# Heavy- and light-chain contacts with the PB1 domain of NADPH oxidase activator

The target was the PB1 domain of NADPH oxidase activator from *Dictyostelium discoideum*, and the binder was an antibody Fv. Residues are numbered sequentially along each chain.

Target sequence: KITLKVFYKDRRLIQIPVPCNLSTFIQKIELKFEITISDKFSLSFQLDGEENEINSQVQLDKMICMEINEINVKDI

Starting antibody, heavy and light variable domains: VH: QVHLQQSGAELMKPGASVKISCKATGYTFRRYLIEWVKQRPGHGLEWLGEIAMGGDFIHYNEKFKGKATFTTDTSSNTAYMQLSSLTSEDSAVYYCSRSPLTRGMDYWGQGTSVTVSS VL: DIVMTQATPSIPVTPGESVSISCRSNKSAVSPNGIRRLYWFLQRPGQSPRLLIFRLSSRASGVPDRFSGSGSGTAFTLRISRVEAADVGIYFCLQHFNDLYTFGAGTKLELK

A model of the two together, with the target as the first chain:
Amino acid sequence: KITLKVFYKDRRLIQIPVPCNLSTFIQKIELKFEITISDKFSLSFQLDGEENEINSQVQLDKMICMEINEINVKDI
Amino acid sequence: QVHLQQSGAELMKPGASVKISCKATGYTFRRYLIEWVKQRPGHGLEWLGEIAMGGDFIHYNEKFKGKATFTTDTSSNTAYMQLSSLTSEDSAVYYCSRSPLTRGMDYWGQGTSVTVSS
Amino acid sequence: DIVMTQATPSIPVTPGESVSISCRSNKSAVSPNGIRRLYWFLQRPGQSPRLLIFRLSSRASGVPDRFSGSGSGTAFTLRISRVEAADVGIYFCLQHFNDLYTFGAGTKLELK
């Protein structure tokens, strides 16, 4: 289990299992912020000043592998 | 300073396997992947896939799944690529490169030439 | 399949000239957050590729400002101002889309 700092208008904490499938990751964000994630939302993290999106299982696995623990959620 | 040192040239027979090494020095963060790239004259550059230096994340280009196998040895900070069931189509220069995700392949090894005799 | 096309295989230049190298994708490579994952590399004779441009237009460390990248949609351009003899070699574009890196076939820049 790992703890993520997720920002959507404010910062909140979620815990995710390791490994974590993309649907579980999205569901935990949806529950924490009481939103429905769709193509109207962008999930991403920052690495070395660059924004890296999370929209596939590969990208989520990379985030976890790289021990990134801060996530941004943005309205599109 | 970042440096990727690859193993030397290989002359191989069809049907054999070969293992290429890529030793990384000069960086301490787990936030980089090792990318593997194949270069043949007339076929340009082809991405084979990527591996985290802990071996806990591997992503293959589907075209090369089963041909290439990636491993690492964290004690020596070395990534490996094994090519199996070699044919003349595997004759190429193979590069390792590090990748900070969206910035792509910022440092490259010197390349390892693999020649498969017919 | 994603295809990156560099339609011009070779461009002869004289030192001091400016040159543009083109790259086209058959798929629009804009991520949902607007980021373009388009890269340019130079491979000088006998050397490994060197990253010049990442994220469409950002210069990699140590790359002079006479190199610039641009583009929109599926069409991309690397511009080199005041070409030098050291700029000869093969220029590759690279796109990262749907978790796949795809290279163009390359454009050779050569002294005429």
């Amino acid at each position: 289990k790992i703890t993520l700092k997720v920002f959507y208008k404010d910062r909140r904490l979620i815990q995710i299992p390791v490994p974590c499938n993309l649907s579980t990751f999205i569901q935990k964000i949806e529950l924490k912020f009481e939103i429905t994630i769709s193509d109207k939302f962008s999930l991403s993290f920052q690495l070395d000043g660059e924004e890296n999106e999370i929209n596939s299982q590969v990208q989520l696995d990379k985030m976890i592998c790289m021990e990134i623990n801060e996530i941004n959620v943005k309205d599109i | 300073q970042v440096h990727l040192q690859q193993s030397g040239a290989e002359l191989m027979k069809p049907g054999a396997s070969v293992k290429i090494s890529c030793k990384a020095t000069g960086y301490t963060f787990r936030r980089y992947l090792i990318e593997w790239v194949k270069q043949r004259p007339g076929h340009g550059l082809e991405w084979l896939g990527e591996i985290a230096m802990g071996g806990d994340f591997i992503h293959y280009n589907e075209k090369f799944k089963g041909k290439a196998t990636f491993t690492t040895d964290t004690s020596s900070n070395t990534a490996y690529m094994q090519l199996s069931s070699l044919t003349s189509e595997d004759s190429a220069v193979y590069y390792c490169s590090r990748s900070p995700l969206t910035r792509g392949m910022d440092y490259w090894g010197q390349g390892t030439s693999v020649t498969v005799s017919s | 399949d994603i295809v990156m096309t560099q339609a011009t295989p070779s461009i002869p230049v004289t030192p001091g000239e400016s040159v543009s190298i083109s790259c086209r994708s058959n798929k629009s490579a804009v991520s949902p957050n607007g980021i373009r994952r388009l890269y340019w590399f130079l491979q000088r004779p006998g050397q490994s590729p060197r990253l010049l441009i990442f994220r469409l237009s950002s210069r990699a460390s140590g790359v002079p400002d006479r190199f610039s990248g641009s583009g929109s949609g599926t069409a991309f351009t690397l511009r080199i101002s005041r070409v030098e003899a050291a700029d000869v070699g093969i220029y590759f574009c690279l796109q990262h889309f749907n978790d796949l890196y795809t290279f163009g076939a390359g454009t050779k820049l050569e002294l005429k």

All structures, and all effects on binding inferred from them, were computed; none has been tested in the laboratory.

## CDR-L3 and the heavy-chain loops

The first mutant carried p.Asp99Ala in CDR-L3 of the light chain. Predicted affinity decreased greatly, and the starting antibody remained the running best. Light Asp99 had hydrogen-bonded to target Ser56 and Gln59 and packed against target Val58. Light Ala99 could not be placed reliably against the target. The loss probably reflects the missing carboxylate, since alanine's methyl group cannot form the side-chain hydrogen bonds.

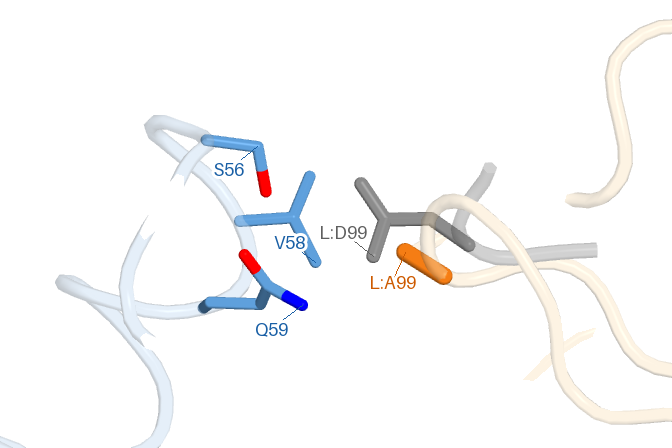
Close-up of light p.Asp99Ala with target Ser56, Val58 and Gln59; the old side chain is gray, the new one orange and the target's residues blue. Only one of the repeated predictions is pictured each time, with dashes for its possible hydrogen bonds; the text follows the consensus of the predictions, so the two can differ.

In CDR-H2 of the heavy chain, the next mutant had p.His59Arg. This replacement was predicted to impair binding, so His59 was kept. Heavy His59 had packed on target Val58, a small aliphatic residue on the target's helix. The model gave no dependable placement for heavy Arg59. A longer, charged side chain is probably a poorer partner for valine than histidine is.

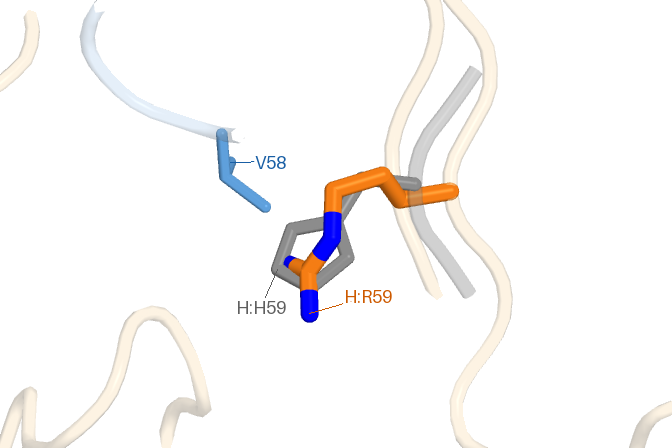
Close-up of heavy p.His59Arg with target Val58.

The following mutant had p.Leu101Ala in CDR-H3 of the heavy chain. The modelled interface deteriorated, and the running best did not change. Heavy Leu101 had packed against target Phe45, Leu47 and Lys62, bridging strand and helix residues. No trustworthy contacts could be assigned to heavy Ala101. Alanine offers much less apolar surface, which is the likely reason for the loss.

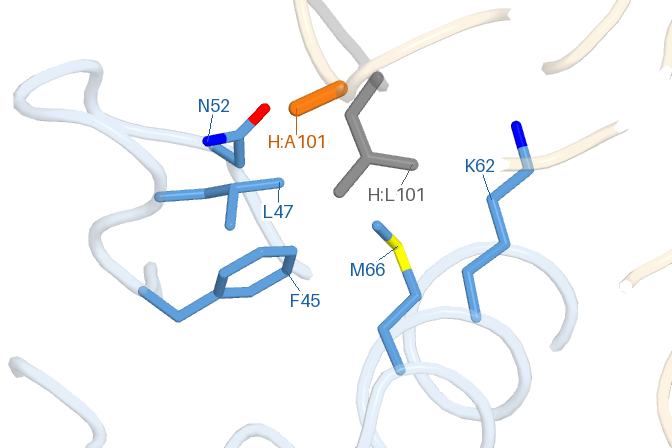
Close-up of heavy p.Leu101Ala with target Phe45, Leu47, Asn52, Lys62 and Met66.

Four replacements were then combined: p.Arg30Thr, p.Tyr32Leu and p.Leu33Tyr in CDR-H1 of the heavy chain, and p.Asp99Gly in CDR-L3 of the light chain. Together they were predicted to be severely harmful, and none was retained. In the running best, heavy Arg30 formed a salt bridge with target Glu67, heavy Tyr32 made slight contact with target Met66, and heavy Leu33 packed on target Lys62 and Met66. Light Asp99 contacted target Ser56, Val58 and Gln59. The positions of all four new residues were uncertain. Losing Asp99 had already been costly by itself, so it may account for much of the effect, but the shares of the heavy-chain replacements cannot be separated.

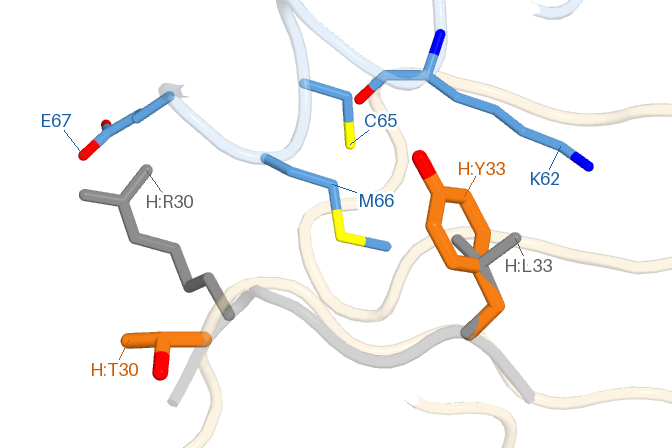
Close-up of heavy p.Leu33Tyr and p.Arg30Thr, laid onto the earlier design's pose, with target Lys62, Cys65, Met66 and Glu67.

The next mutant returned to CDR-H2, with p.Phe57Lys in the heavy chain. The modelled interaction became far weaker, and Phe57 stayed in the running best. Its aromatic ring had covered target Val58, Asp61, Lys62 and Cys65 along the helix, whereas heavy Lys57 had no reliable placement there. The probable cause is the loss of a broad apolar surface; a possible attraction between the new lysine and target Asp61 evidently did not compensate in the prediction.

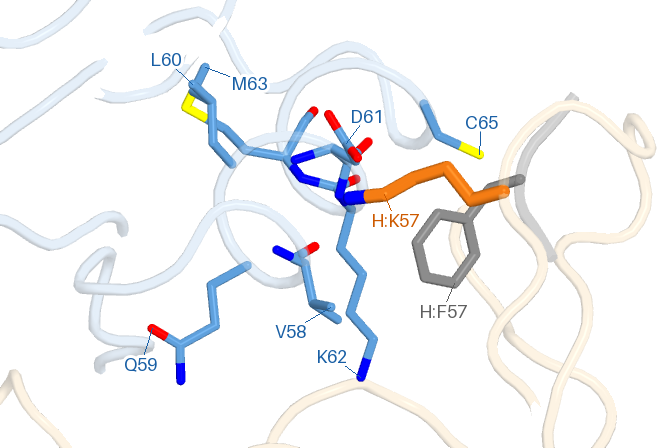
Close-up of heavy p.Phe57Lys, laid onto the earlier design's pose, with target Val58, Gln59, Leu60, Asp61, Lys62, Met63 and Cys65.

Heavy Leu101 was examined again, this time as p.Leu101Gly in CDR-H3. Predicted affinity decreased, and the leucine was retained. Its packing on target Phe45, Leu47 and Lys62 had no dependable counterpart in the mutant. Glycine has no side chain to fill that space, and the result agrees with that of the alanine mutant.

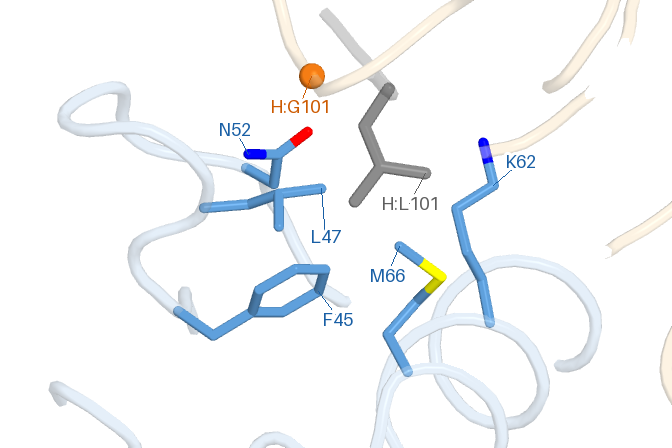
Close-up of heavy p.Leu101Gly with target Phe45, Leu47, Asn52, Lys62 and Met66.

Another mutant carried p.Asp99Lys in CDR-L3 of the light chain. It was predicted to impair binding strongly, leaving the running best as before. The hydrogen bonds from light Asp99 to target Ser56 and Gln59, and its packing on target Val58, were not replaced by any contact that could be trusted. Lysine is longer and reverses the charge, so it is unlikely to stand in for a compact carboxylate.

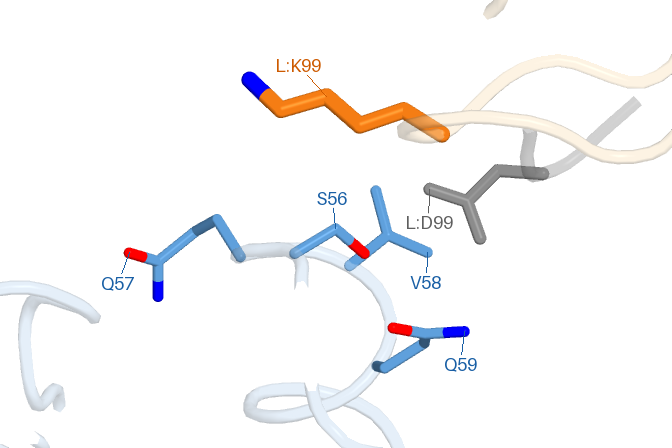
Close-up of light p.Asp99Lys with target Ser56, Gln57, Val58 and Gln59.

At heavy position 57 in CDR-H2, p.Phe57Asp was modelled next. The modelled interface deteriorated greatly, and the replacement was dropped. Heavy Phe57 had packed on target Val58, Asp61, Lys62 and Cys65, but the pose of heavy Asp57 was unreliable. Target Lys62 might have been expected to welcome an acid, yet both acidic and basic side chains fared badly here. The shared feature is the loss of the aromatic surface, which is the simplest inference.

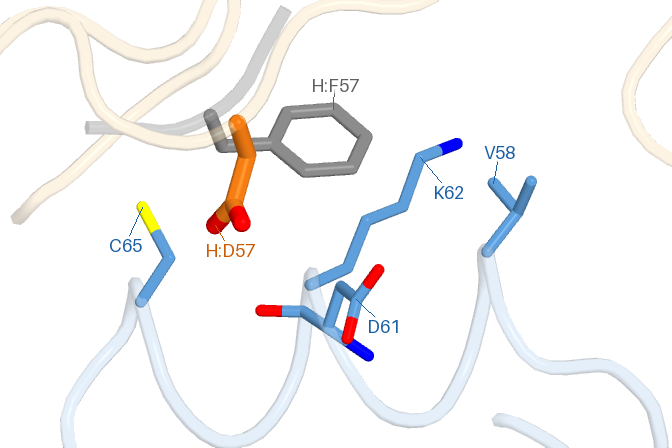
Close-up of heavy p.Phe57Asp, laid onto the earlier design's pose, with target Val58, Asp61, Lys62 and Cys65.

A further combination placed p.Arg31Tyr in CDR-H1 and p.Phe57Asp in CDR-H2 of the heavy chain, with p.Ile35Arg in CDR-L1 and p.Phe54Lys in the framework of the light chain. Predicted affinity fell sharply, and all four were discarded. Heavy Arg31 had packed on target Leu47 and Met66, heavy Phe57 on the helix, and light Ile35 on target Glu51; light Phe54 had no steady target contact. None of the new side chains had a dependable pose. Since p.Phe57Asp alone had been similarly harmful, the mutant says little about the other three.

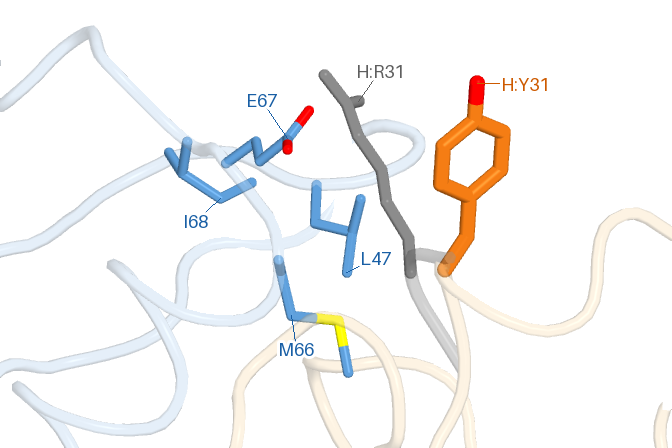
Close-up of heavy p.Arg31Tyr, laid onto the earlier design's pose, with target Leu47, Met66, Glu67 and Ile68.

## CDR-L1, CDR-L2 and CDR-H1

In CDR-L1 of the light chain, p.Asn33Leu was modelled alone. Predicted affinity increased greatly, and the mutant became the running best. Light Asn33 had made only slight contact with target Ser42, Ser44, Glu51 and Glu53. Light Leu33 packed on target Ser42, Glu53 and Lys74, while its backbone hydrogen-bonded to Glu53. Leucine probably gains by covering the carbon-rich parts of these polar residues. Other contacts appeared too: heavy Arg31 hydrogen-bonded to the backbone of target Met66, heavy Thr102 to target Asn52, and light Ile35 packed on target Glu53.

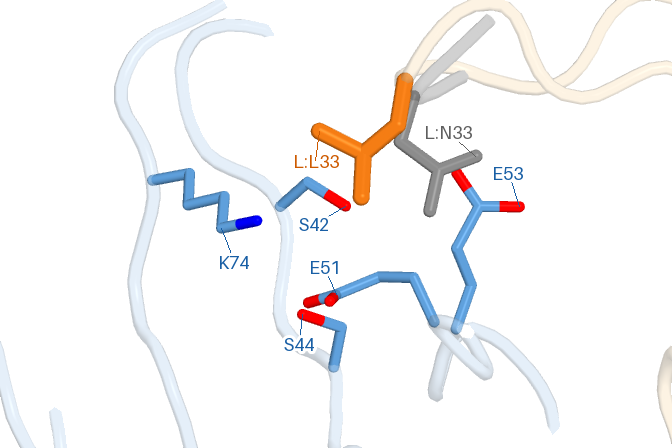
Close-up of light p.Asn33Leu with target Ser42, Ser44, Glu51, Glu53 and Lys74.

With Leu33 in place, p.Arg55His was introduced in CDR-L2 of the light chain. The modelled interaction became weaker, so Arg55 was kept. Light Arg55 had formed a salt bridge with target Glu50, whereas light His55 only packed against that residue. Histidine is shorter and less reliably charged, a plausible reason for the loss. Packing of heavy Arg30 on target Glu67 also disappeared.

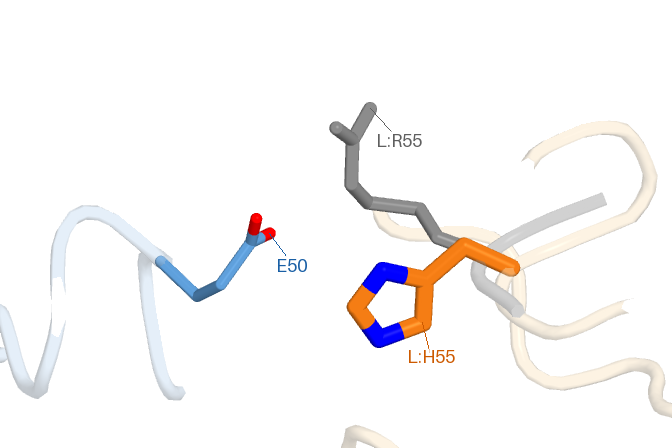
Close-up of light p.Arg55His with target Glu50.

The next mutant had p.Arg30Ser in CDR-H1 of the heavy chain. It was predicted to be harmful, and the running best stood. Heavy Arg30 had both packed on target Glu67 and formed a salt bridge with it; heavy Ser30 merely grazed target Met66. Serine is short and uncharged, so it cannot replace that ionic contact. A new hydrogen bond between heavy Thr102 and target Glu50 did not offset the predicted loss.

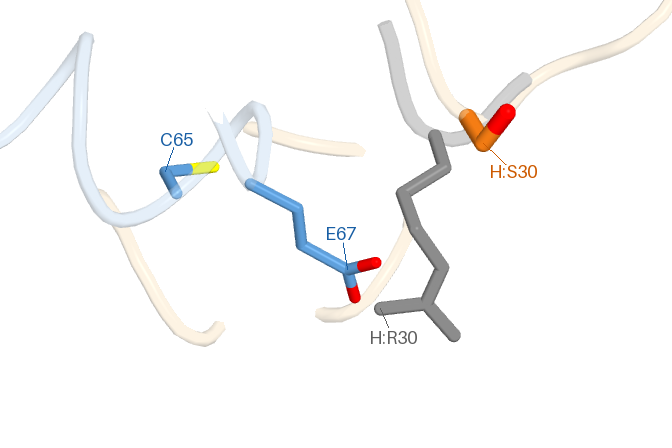
Close-up of heavy p.Arg30Ser with target Cys65 and Glu67.

Another CDR-L1 mutant carried p.Arg37Gln in the light chain. The modelled interface improved, and Gln37 was carried forward. The contacts do not explain why: light Arg37 had lightly touched target Glu53 and Gln59, and light Gln37 made no steady contact at all. Charge alone would have suggested that arginine suited the neighbourhood of Glu53, so the gain is best treated as an unexplained prediction.

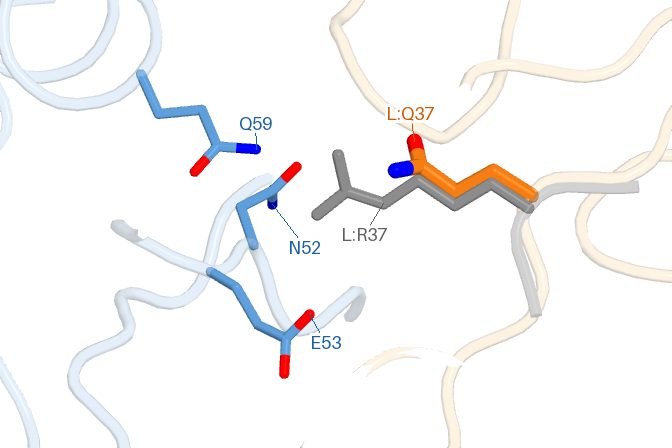
Close-up of light p.Arg37Gln with target Asn52, Glu53 and Gln59.

## CDR-H3 and neighbouring loops

Four replacements were next made together: p.Tyr32His in CDR-H1, p.Gly54Leu in CDR-H2 and p.Thr102Ser in CDR-H3 of the heavy chain, and p.Ser31Thr in CDR-L1 of the light chain. The combination was predicted to improve binding, and all four entered the running best.

Heavy Ser102 kept the hydrogen bond to target Asn52, added one to the backbone of target Leu47, and packed on target Glu50. Light Thr31 kept its predecessor's hydrogen bond to target Glu53 and also packed on it, plausibly through its extra methyl group. Heavy His32 retained slight contact with target Met66 but lost that with target Asp48, while heavy Leu54 lightly touched target Cys65. Light Asp99 gained a hydrogen bond to target Gln59; heavy Leu101 lost packing on target Asn52, and heavy Arg103 lost packing on target Glu50. No single replacement can be credited with the gain.

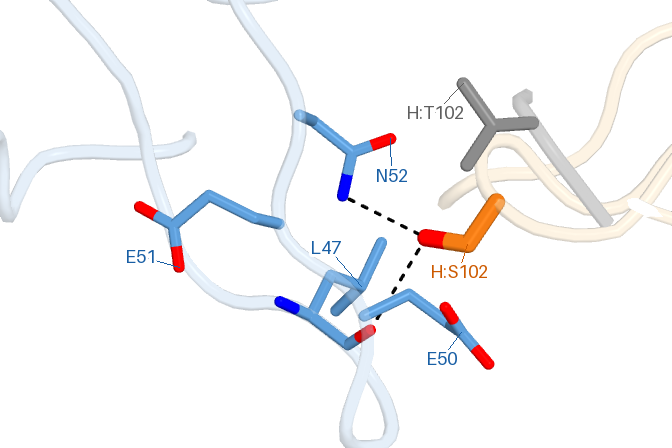
Close-up of heavy p.Thr102Ser with target Leu47, Glu50, Glu51 and Asn52.

The following mutant had p.Pro100Asn in CDR-H3 of the heavy chain. Predicted affinity increased, and Asn100 was carried forward. Heavy Pro100 had made no steady target contact, whereas heavy Asn100 hydrogen-bonded to target Asp48. A polar amide in place of an apolar ring probably suits this acidic loop residue. Heavy Arg30 also gained a hydrogen bond to the backbone of target Cys65 and packing on target Met66. In exchange, heavy Arg31 no longer packed on Met66, and light Asp99 lost its hydrogen bond to target Gln59.

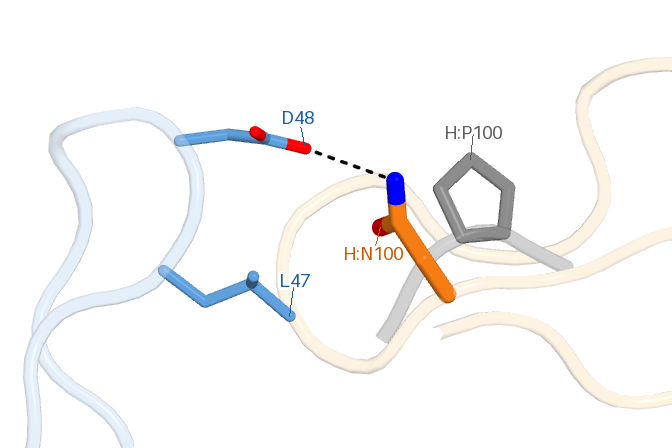
Close-up of heavy p.Pro100Asn with target Leu47 and Asp48.

## Framework, CDR-H1 and CDR-L3

In the light-chain framework beside CDR-L2, p.Phe54Gly was modelled. It was predicted to be harmless, with affinity essentially unchanged, and Phe54 was retained. Light Phe54 had only brushed target Glu50, and light Gly54 made no steady contact. So slight an interaction probably contributed little.

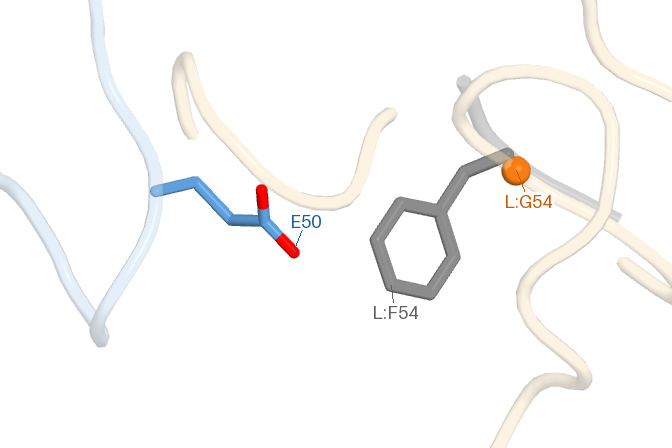
Close-up of light p.Phe54Gly with target Glu50.

Heavy position 30 in CDR-H1 was then revisited with p.Arg30Lys. The modelled interface neither improved nor deteriorated appreciably, and the arginine stayed. Heavy Arg30 had packed on target Met66 and Glu67, formed a salt bridge with Glu67, and hydrogen-bonded to the backbone of target Cys65. Heavy Lys30 kept only the packing on Glu67. Its retained positive charge near that acid may explain why it was tolerated when serine was not.

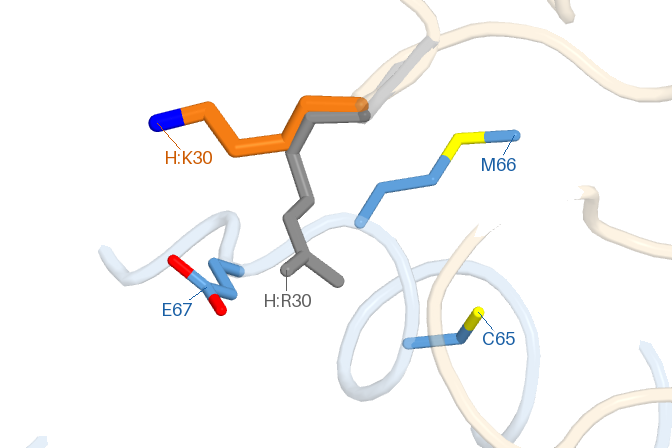
Close-up of heavy p.Arg30Lys with target Cys65, Met66 and Glu67.

The next mutant had p.Asp99Trp in CDR-L3 of the light chain. Predicted affinity decreased greatly, and Asp99 was retained. Here the contacts do not account for the result: light Trp99 kept a hydrogen bond to target Ser56 and packed on target Ser56, Val58 and Gln59, a wider surface than aspartate had covered. Heavy Arg31 even gained packing on target Met66. Tryptophan is far bulkier and lacks the negative charge, but which difference mattered remains unclear.

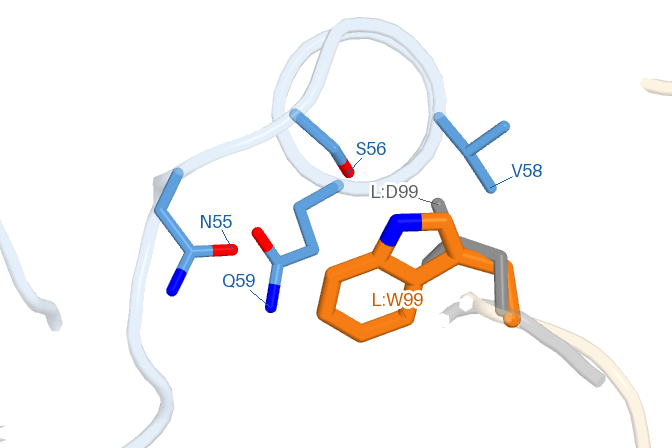
Close-up of light p.Asp99Trp with target Asn55, Ser56, Val58 and Gln59.

## The complete complex

The overall best was the mutant that had gained heavy p.Pro100Asn. Relative to the starting antibody, it carried p.Tyr32His, p.Gly54Leu, p.Pro100Asn and p.Thr102Ser in the heavy chain, and p.Ser31Thr, p.Asn33Leu and p.Arg37Gln in the light chain. Its predicted affinity was much higher than that of the starting antibody.

Sequence of the overall best, heavy and light variable domains: VH: QVHLQQSGAELMKPGASVKISCKATGYTFRRHLIEWVKQRPGHGLEWLGEIAMLGDFIHYNEKFKGKATFTTDTSSNTAYMQLSSLTSEDSAVYYCSRSNLSRGMDYWGQGTSVTVSS VL: DIVMTQATPSIPVTPGESVSISCRSNKSAVTPLGIRQLYWFLQRPGQSPRLLIFRLSSRASGVPDRFSGSGSGTAFTLRISRVEAADVGIYFCLQHFNDLYTFGAGTKLELK

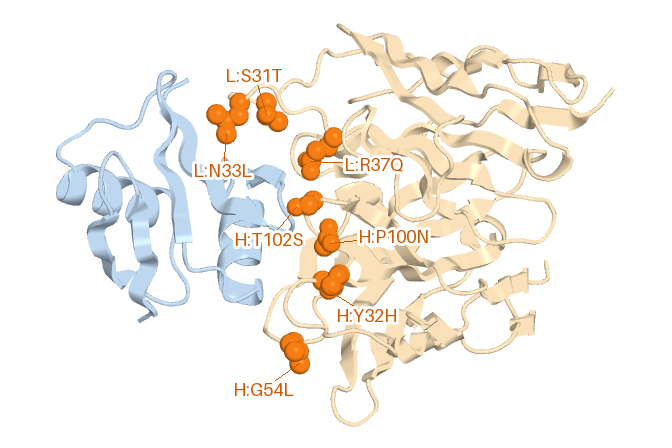
The whole final complex, with the target pale blue, the binder pale orange, and the side chains that differ from the start shown as orange spheres.

## What this PB1 domain wants from a binder

The predictions favor an apolar core in the heavy chain. Position 57 should carry a large aromatic side chain over target Val58, Asp61, Lys62 and Cys65; both lysine and aspartate were strongly disfavored. Position 101 needs leucine's bulk against target Phe45, Leu47 and Lys62, since alanine and glycine were both worse. At position 59, histidine was preferred to arginine beside target Val58.

Around this core, charge and polarity matter. A basic residue is favored at heavy position 30, near target Glu67: lysine matched arginine, but serine did not. Arginine was preferred to histidine at light position 55, opposite target Glu50. Asparagine at heavy position 100 is favored for its contact with target Asp48.

Light position 99 should remain aspartate, near target Ser56 and Val58. Alanine, lysine and tryptophan were all strongly disfavored, and the tryptophan result warns that more contact does not guarantee better predicted binding. Light position 33 favors leucine, which packs against target Ser42, Glu53 and Lys74.

Some lessons are less certain. Glutamine was favored over arginine at light position 37 without a visible reason. Heavy His32, Leu54 and Ser102 and light Thr31 were favored only as a group. Heavy Leu33, which packs on target Lys62 and Met66, and heavy Glu50, which forms a salt bridge with Lys62, look useful in the model, but neither was tested alone.